Client: The target is the regulator of G-protein signaling RGS8 from Acrasis kona: MPSVLSLILGKKTKNSSSKKPRTTSLDHKAISDLDPPSFIFSKAPISSRLSQEMTPSRFETSDEPMFVNILSNNDLHEMMKDFARSECSAENIRIWDCIQLYRSSRDYEERMQIAHYIYNTFLSIDAPRPVNIKEIHKEKAWEQIETRRMVGNLFDNIEEAVRECLEDICTRFLRTKEYLEYIELAKQRKEEQLKRESLDSDVKSV

The starting nanobody, numbered sequentially along its chain, is: EVQLVESGGGLVQAGGSLRLSCVASGITYNMINMAWYRQPPGNERDWVATIFLNLTVYADSVKGRFTVSRDNAKNTLYLQMNSLEPEDTATYYCWDRWEEIWGQGTLVTVSS

A model of the two together, with the target as the first chain:
């Protein structure tokens, strides 16, 4: 699988001539402890190759659950989100997406803003889109946010619980008429493409 | 392959406004996970704002003054900058996080 490496050039320094309150040394250490989240994110992201990923043959060697492959495809991502919305469970996909963004970020301030968004939107007592997560995991996440520890594993326990929900949703999604028709059309397109390529006998650079 | 081209920079008086554009060419996807960065003269690149799907987040230094938006029909990312201050003087870059592609940048100069 190709690795998607996220680099944030602004990570090197945020101290130049800023008039903001000083950042703590803990903030810098937390960012550096989170070198590369790319292996998790590279299996989940909506990638630039979505129009060409008709079957998950590239992902056959992955041990990730099927929902990860579904959510990494732009068309299937939207279809599964629509399905989850029909079951009043779309918040699980939304928080999943936000957690992946958090993992891909290396800039401390960006992480801080994403973490506060996740907490306020999905986890707090007054959250407008609450997810069904054990209180101890919400409390641990808040403790790290409150103490400004923007480590990469901040949401790992929450992500694990969300994974369980997404596997369940995905199992039902895979049985929908919409999914089955999409996959059948994708197979037909791939077969037509392979016939066309064999007839052309050309080597094409990518 | 994707290329990003920023435009809309220039000289503006403090308190003024500018709108930056970042046009993606060669695109085969929506502009899903994009960010704006800026590099003040003689300094490192700083994060400004991120847009991911429908989520937008901003650095504290620009929150309330800057707005990021996207027009998928035009494959264009925008940064609306209001109430500009001399400290906003920088070269502004758009960044595609998943393709790891930078634009060439557009210079914004805010005079006092």
């Amino acid at each position: 699988m190709p690795s998607v490496l996220s680099l944030i050039l602004g990570k090197k320094t945020k101290n130049s001539s800023s008039k903001k309150p000083r950042t703590t040394s803990l903030d810098h250490k937390a960012i550096s402890d989170l070198d590369p989240p790319s292996f998790i994110f590279s299996k989940a992201p909506i990638s630039s190759r979505l129009s060409q990923e008709m079957t998950p043959s590239r992902f056959e060697t992955s041990d990730e659950p099927m929902f990860v492959n579904i959510l990494s495809n732009n068309d299937l991502h939207e279809m599964m989100k629509d399905f989850a919305r029909s079951e009043c469970s779309a918040e699980n996909i939304r928080i999943w997406d936000c957690i992946q963004l958090y993992r891909s970020s290396r800039d401390y301030e960006e992480r801080m803003q994403i973490a506060h968004y996740i907490y306020n939107t999905f986890l707090s007592i007054d959250a407008p889109r609450p997810v069904n997560i054990k209180e101890i995991h919400k409390e641990k996440a808040w403790e790290q946010i409150e103490t400004r520890r923007m480590v990469g594993n901040l949401f790992d326990n929450i992500e694990e619980a969300v994974r369980e929900c997404l596997e369940d949703i995905c199992t039902r999604f895979l049985r929908t008429k919409e999914y089955l028709e999409y996959i059948e059309l994708a197979k037909q397109r791939k077969e037509e493409q392979l016939k066309r390529e064999s007839l052309d006998s050309d080597v094409k650079s990518v | 392959e994707v290329q990003l081209v920023e435009s809309g920079g220039g000289l503006v008086q403090a308190g003024g406004s500018l709108r930056l554009s970042c046009v993606a060419s060669g695109i085969t996807y929506n502009m899903i996970n994009m960010a704006w960065y800026r590099q003040p003269p003689g300094n490192e690149r700083d994060w400004v704002a991120t847009i991911f799907l429908n989520l937008t987040v901003y650095a504290d230094s620009v929150k309330g003054r800057f707005t990021v938006s996207r027009d998928n029909a035009k494959n264009t990312l925008y940064l609306q900058m209001n109430s500009l201050e001399p400290e906003d003087t920088a070269t502004y870059y758009c960044w595609d996080r998943w393709e790891e592609i930078w634009g060439q940048g557009t210079l914004v100069t805010v005079s006092s």

Consultant: All structures here are computed models, and the binding outcomes drawn from them are predictions, not measurements.

Client: What does the first candidate, I32L+F52L+L53Y, do to the starting design?

Consultant: It is predicted to bind far more weakly. Originally, I32 in CDR1 grazes target I46 and N74, while in CDR2, F52 rests against target D97 and L101 and L53 against D97. The candidate has no reliable placement on the target. Losing the broad ring at 52 may matter, but the edits cannot be separated. The starting design remains our template, the best so far.

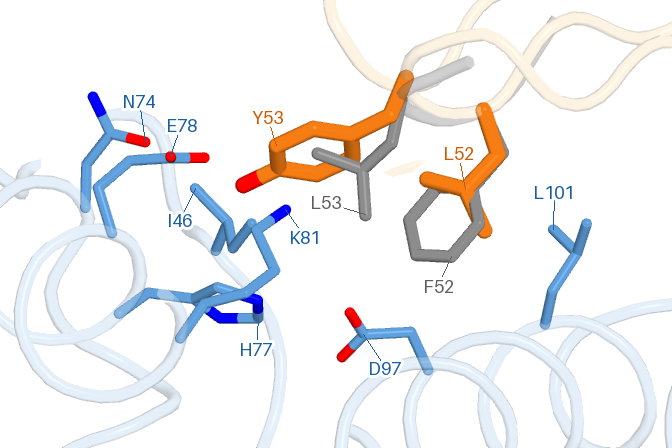
F52L and L53Y are overlaid on the earlier pose near target H77, D97 and L101, with old side chains gray, new ones orange and target residues blue. Here and below, any dashes link polar atoms that lie close in one sampled model; some don't hold up in repeat predictions, and the text doesn't count them.

Client: How about L53H+E100D?

Consultant: The modelled interaction gets stronger. The binder shifts, and position 53 trades leucine's contact with target D97 for histidine's with target H77. A polar ring may suit this charged neighbourhood, although the CDR3 edit at 100, which makes no lasting contact before or after, could contribute too. Both edits enter the template.

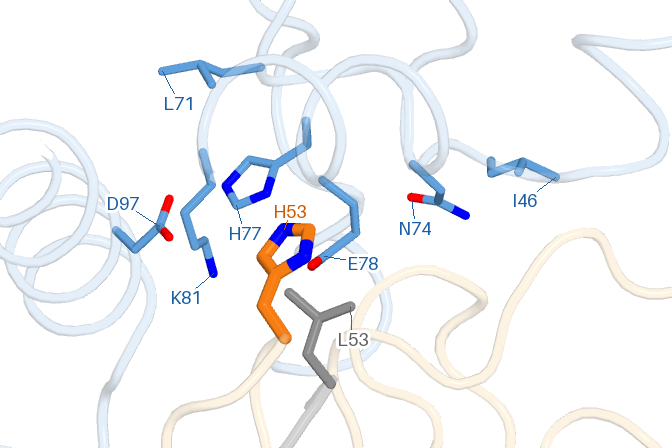
L53H is shown with target N74, H77, E78 and D97.

Client: What happens with V57A in CDR2?

Consultant: Predicted binding becomes much weaker. In the template, V57 sits against target I114. Alanine only brushes target Q113, and the binder adopts another orientation. Valine's branches probably supply hydrophobic contact that a lone methyl group cannot reach far enough to make. We keep valine.

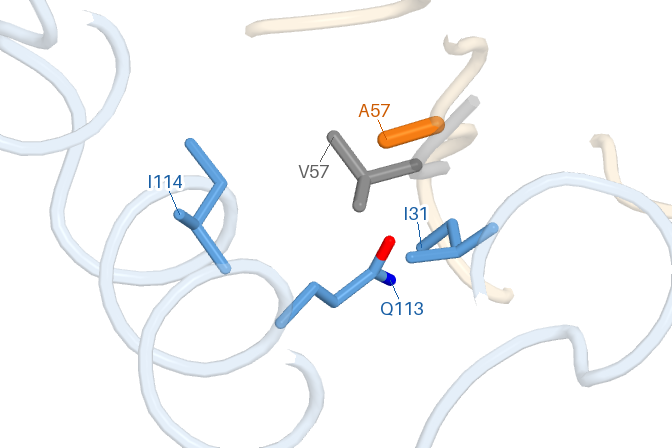
V57A appears with target I31, Q113 and I114.

Client: And L55K, in the same loop?

Consultant: This candidate is predicted to bind much more weakly. L55 lies against target C98 and Y117, whereas the lysine version finds no dependable binding position. The likely cost is putting a charge on a largely nonpolar patch, with the target's positive R94 nearby. Leucine stays.

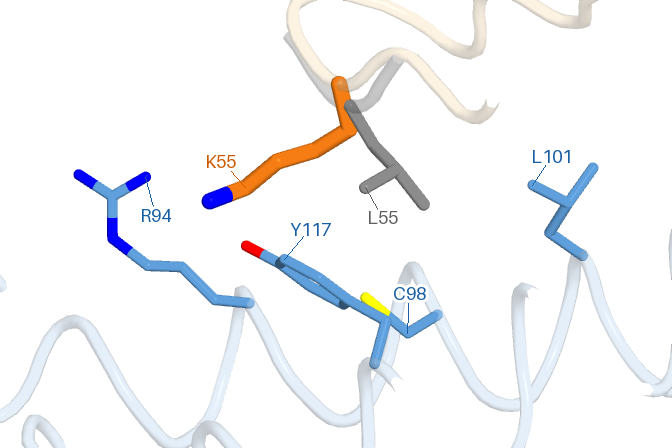
L55K is superimposed on the earlier pose beside target R94, C98, L101 and Y117.

Client: What does Y58R+D100L do?

Consultant: The modelled interaction is about as strong as before. At 58 in CDR2, arginine skims target Q113 just as tyrosine does, and neither residue at 100 holds on to the target. The binder moves somewhat, but these peripheral positions seem to tolerate very different chemistry. The template stands.

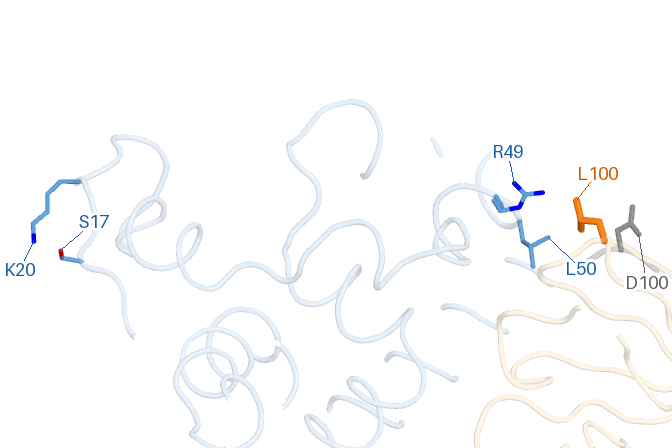
D100L is drawn with target S17, K20, R49 and L50.

Client: How does N30R+L55R+R97K fare?

Consultant: It is predicted to bind far more weakly. In the template, N30 of CDR1 lightly meets target N74, L55 covers target C98 and Y117, and R97 of CDR3 forms a salt bridge with target E110. The candidate cannot be placed with confidence. A positive charge at 55 echoes the lysine result and might be explanation enough, so we cannot tell whether lysine could serve at 97. None of these edits is kept.

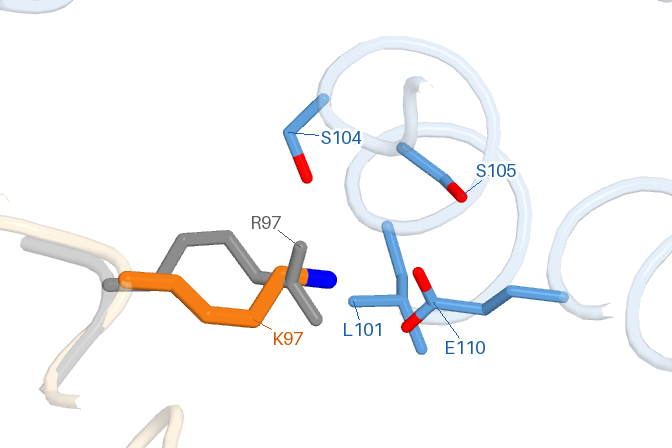
R97K is laid over the earlier pose with target L101, S104 and E110.

Client: What about N33I in CDR1?

Consultant: The modelled interaction gets much weaker. N33 makes only glancing contact with target L101 and S104, yet with isoleucine no convincing complex emerges. Such light contacts do not explain so large a loss; perhaps the polar amide supports the shape of the binding loops. Asparagine remains.

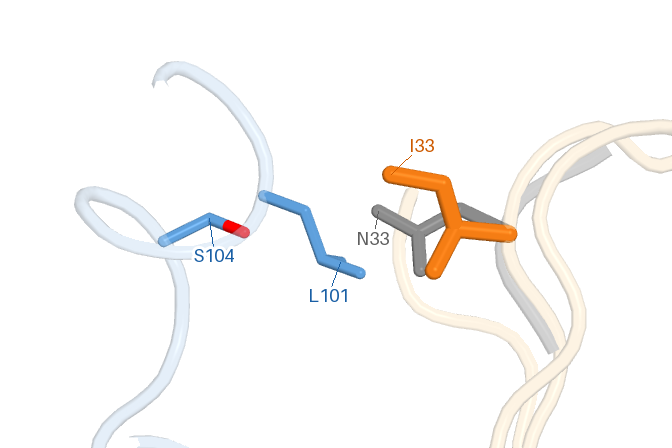
N33I is overlaid on the earlier pose next to target L101 and S104.

Client: And its neighbour, with I32T?

Consultant: Predicted binding is essentially unchanged. Isoleucine leans on target N74, while the smaller, more polar threonine just reaches it as the binder adjusts. That contact apparently contributes little, and the template keeps I32.

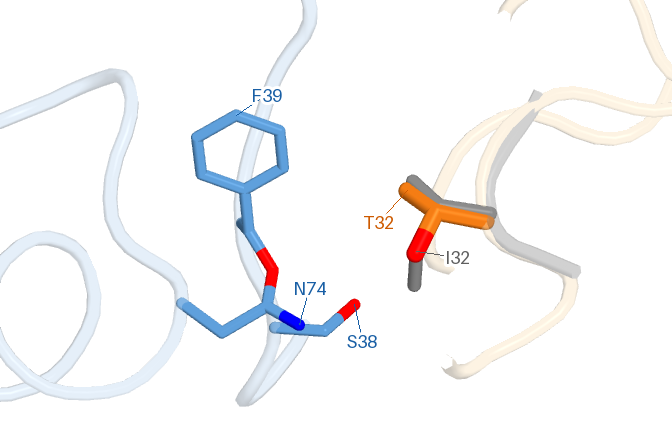
I32T is shown near target S38, F39 and N74, with the old binder fitted onto the new pose.

Client: What comes of H53F?

Consultant: The candidate is predicted to bind about as tightly as the template. Phenylalanine meets target H77 as histidine does, although the binder sits in a different orientation. This suggests that histidine's polarity is not essential here. H53 stays.

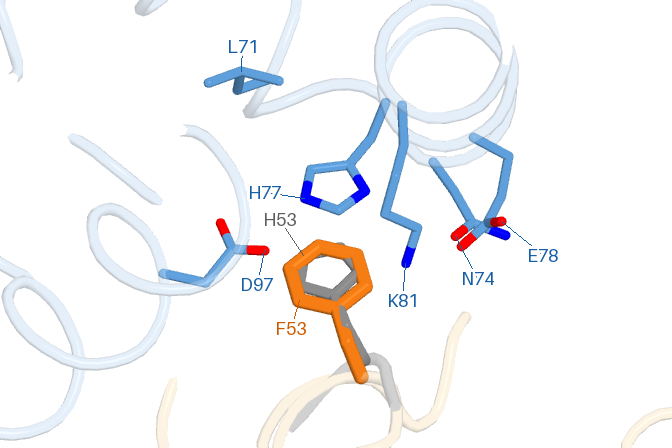
H53F appears among target N74, H77, E78 and K81.

Client: What if CDR2 carries T50A+N54V+A59L?

Consultant: The modelled interaction becomes far weaker. T50 hydrogen-bonds to target E110, which alanine, lacking a hydroxyl, hardly reaches. Valine at 54 gives up asparagine's faint contact with target K81. Leucine at 59 presses against target E109 more than alanine does, but the binder as a whole is reoriented. The lost hydrogen bond is one possible cause, though nothing isolates it. We leave the template alone.

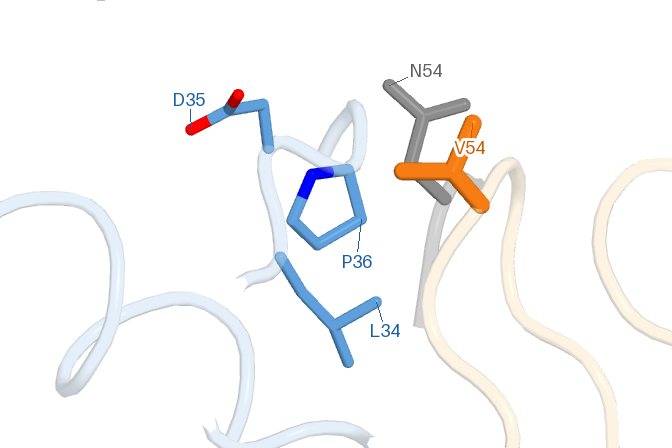
N54V is drawn with target L34, D35 and P36, the old binder superimposed on the new pose.

Client: How does N33L compare?

Consultant: It is predicted to bind much more weakly than the template. Asparagine's slight contacts with target L101 and S104 give way to a complex with no settled arrangement. Leucine is close to asparagine in size, so together with the isoleucine result this hints that polarity matters at 33. N33 is retained.

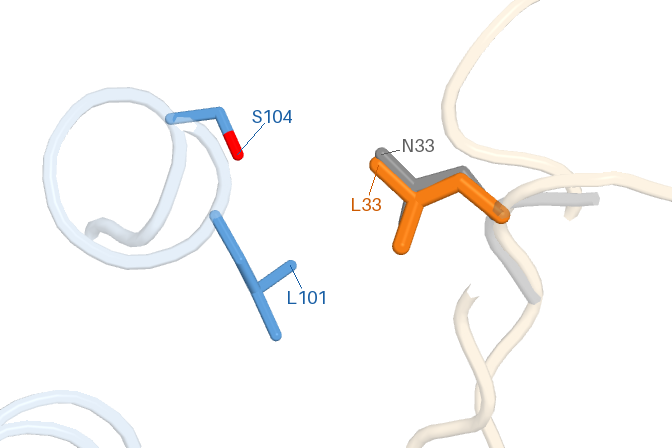
N33L is placed on the earlier pose beside target L101 and S104.

Client: And N33Q+W98F+E99L?

Consultant: The modelled interaction holds roughly steady. With the binder displaced a little, Q33 brushes target F39 instead of L101 and S104. In CDR3, position 98 swaps a light touch on target N74 for one on F39, 99 stays unengaged, and the binder's R97 gains contact with target L101. Glutamine keeps an amide at 33, which fits a preference for polarity, though the other edits could be compensating. The template is unchanged.

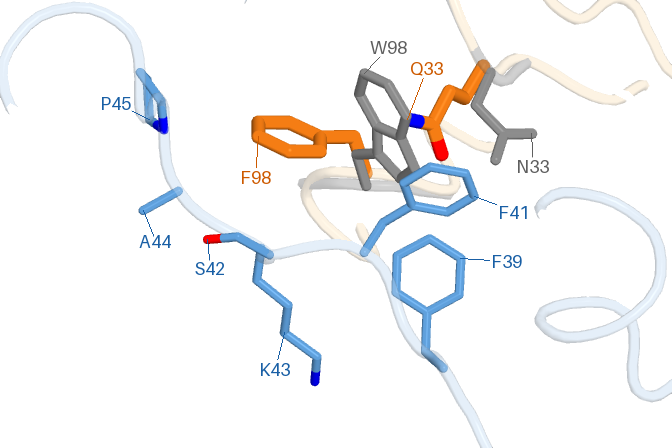
W98F and N33Q are shown with target F39, F41 and P45, the old binder overlaid on the new pose.

Client: What does N54D do in CDR2?

Consultant: This candidate is predicted to bind more tightly. Asparagine only grazes target K81, whereas aspartate, after a shift of the binder, forms salt bridges with target K81 and R94. The side chains are nearly the same shape, so the gain probably comes from placing a negative charge between these positive ones. N54D joins the template.

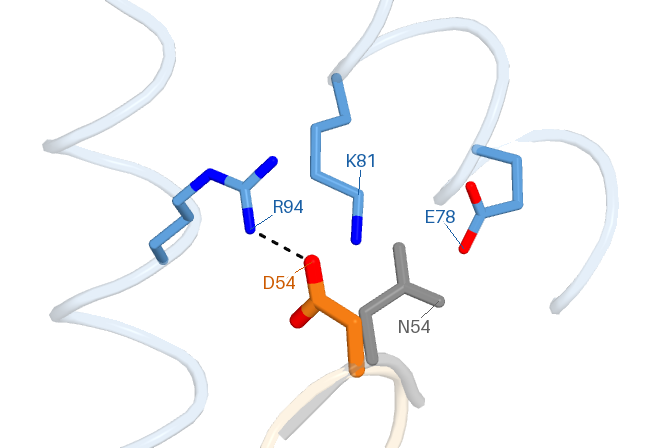
N54D is drawn with target E78, K81 and R94.

Client: What about Y58F?

Consultant: There is no real change in predicted binding. Either ring just skims target Q113, despite some movement of the binder, so the tyrosine hydroxyl seems dispensable. We keep Y58.

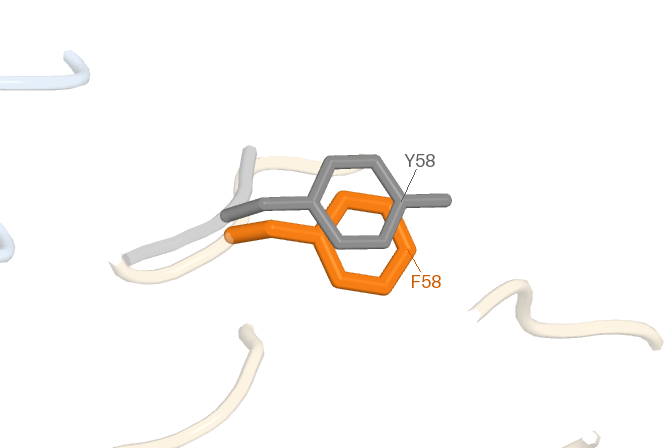
Y58F is shown with no target residue close enough to draw.

Client: How does T50L+H53N+Y58A turn out?

Consultant: The modelled interaction stays about level. T50 contacts target L101 and hydrogen-bonds to E110; leucine loses that bond but fits against target L101, E110 and I114. N53 leaves target H77 for faint contacts with E78 and K81, and A58 still brushes target Q113. As the binder resettles, its framework W47 gains a hydrogen bond to target E110, while its V57 loses target I114. These gains and losses may cancel, with leucine filling space that alanine at 50 could not. Nothing is carried forward.

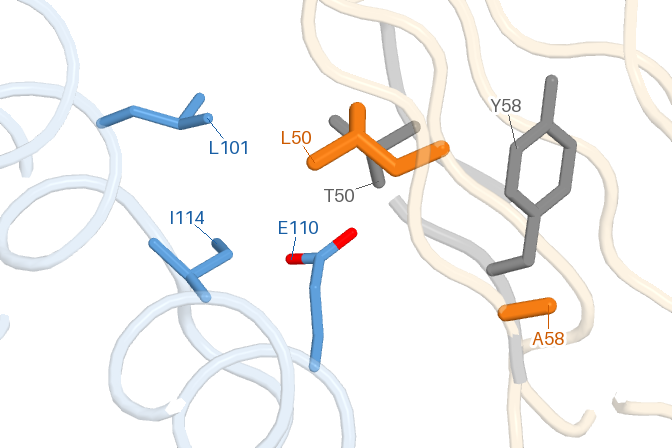
T50L and Y58A appear with target L101, E110 and I114.

Client: And F52Y+T56E+W98T?

Consultant: Tighter binding is predicted. Y52 preserves phenylalanine's contacts with target D97 and L101. Position 56 in CDR2 has no persistent partner either way, and T98 drops tryptophan's marginal contact with target I46. The binder shifts, and its R97 gains a hydrogen bond to target S104. That bond may help, as might a hydroxyl near target D97, but no single edit can take the credit. All three go into the template.

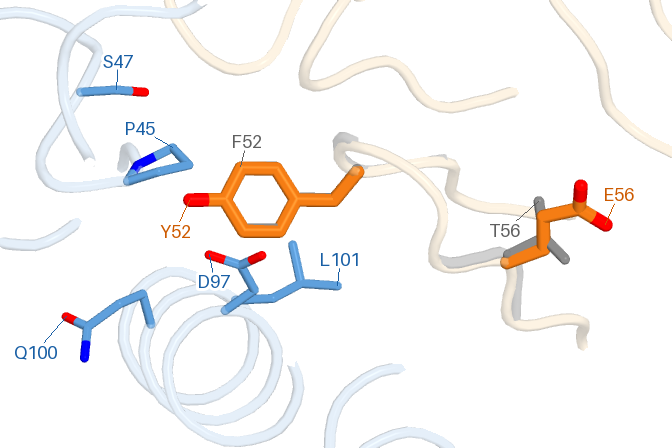
F52Y and T56E are drawn near target D97, Q100 and L101, with the old binder laid onto the new pose.

Client: What happens with L55F+V57R+W95F?

Consultant: The modelled interaction gets much weaker. F55 retains leucine's contacts with target C98 and Y117 and adds L101 and I114. R57 lies against target Y117 instead of valine's partner I114, while position 95 in CDR3 stays out of steady contact. The binder takes up a different orientation, so the added contacts need not mean a better fit. Bulk and charge may crowd this hydrophobic patch, though the change at 95 could also disturb the binder internally. The template stays.

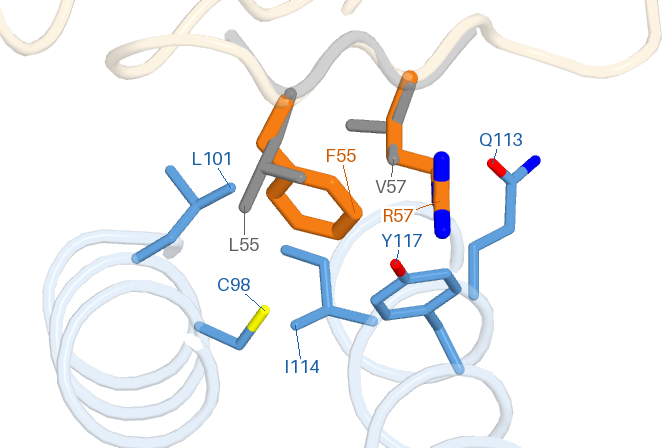
L55F and V57R are shown with target C98, L101, I114 and Y117, the old binder aligned onto the new pose.

Client: Which design is best overall?

Consultant: The template carrying F52Y+L53H+N54D+T56E+W98T+E100D. It is predicted to bind far more tightly than the starting design, with a confidently modelled interface. Its sequence is: EVQLVESGGGLVQAGGSLRLSCVASGITYNMINMAWYRQPPGNERDWVATIYHDLEVYADSVKGRFTVSRDNAKNTLYLQMNSLEPEDTATYYCWDRTEDIWGQGTLVTVSS

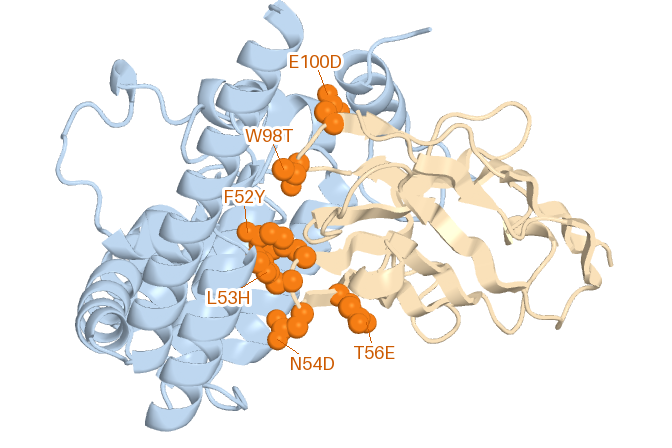
The whole final complex shows the target in pale blue, the binder in pale orange and side chains that differ from the start as orange spheres.

Client: So what does this target want from a binder?

Consultant: The predictions favor a CDR2 that pairs hydrophobic fit with well-placed charge on the target's helices. The clearest single gain is aspartate at binder position 54, facing target K81 and R94. Beside it, the favored residues are leucine at 55 against target C98 and Y117, valine at 57 against target I114, and an aromatic ring at 52 over target D97 and L101. Position 53, by target H77, is more permissive.

Target E110 is met by a hydrogen bond from the binder's T50, though leucine there is tolerated in combination, and by a salt bridge from its R97, which also hydrogen-bonds to target S104. The framework contributes too: W47 lies across target D107, E109, E110 and Q113, while D60 and K63 hydrogen-bond to Q113. These framework residues are never edited, so their importance is inferred from contacts alone.

The models argue against a positive charge at binder position 55, shrinking 57 to alanine, enlarging 55 and 57 together, and replacing the amide at 33 with leucine or isoleucine. Binder positions 32, 58 and 100 appear to leave more freedom.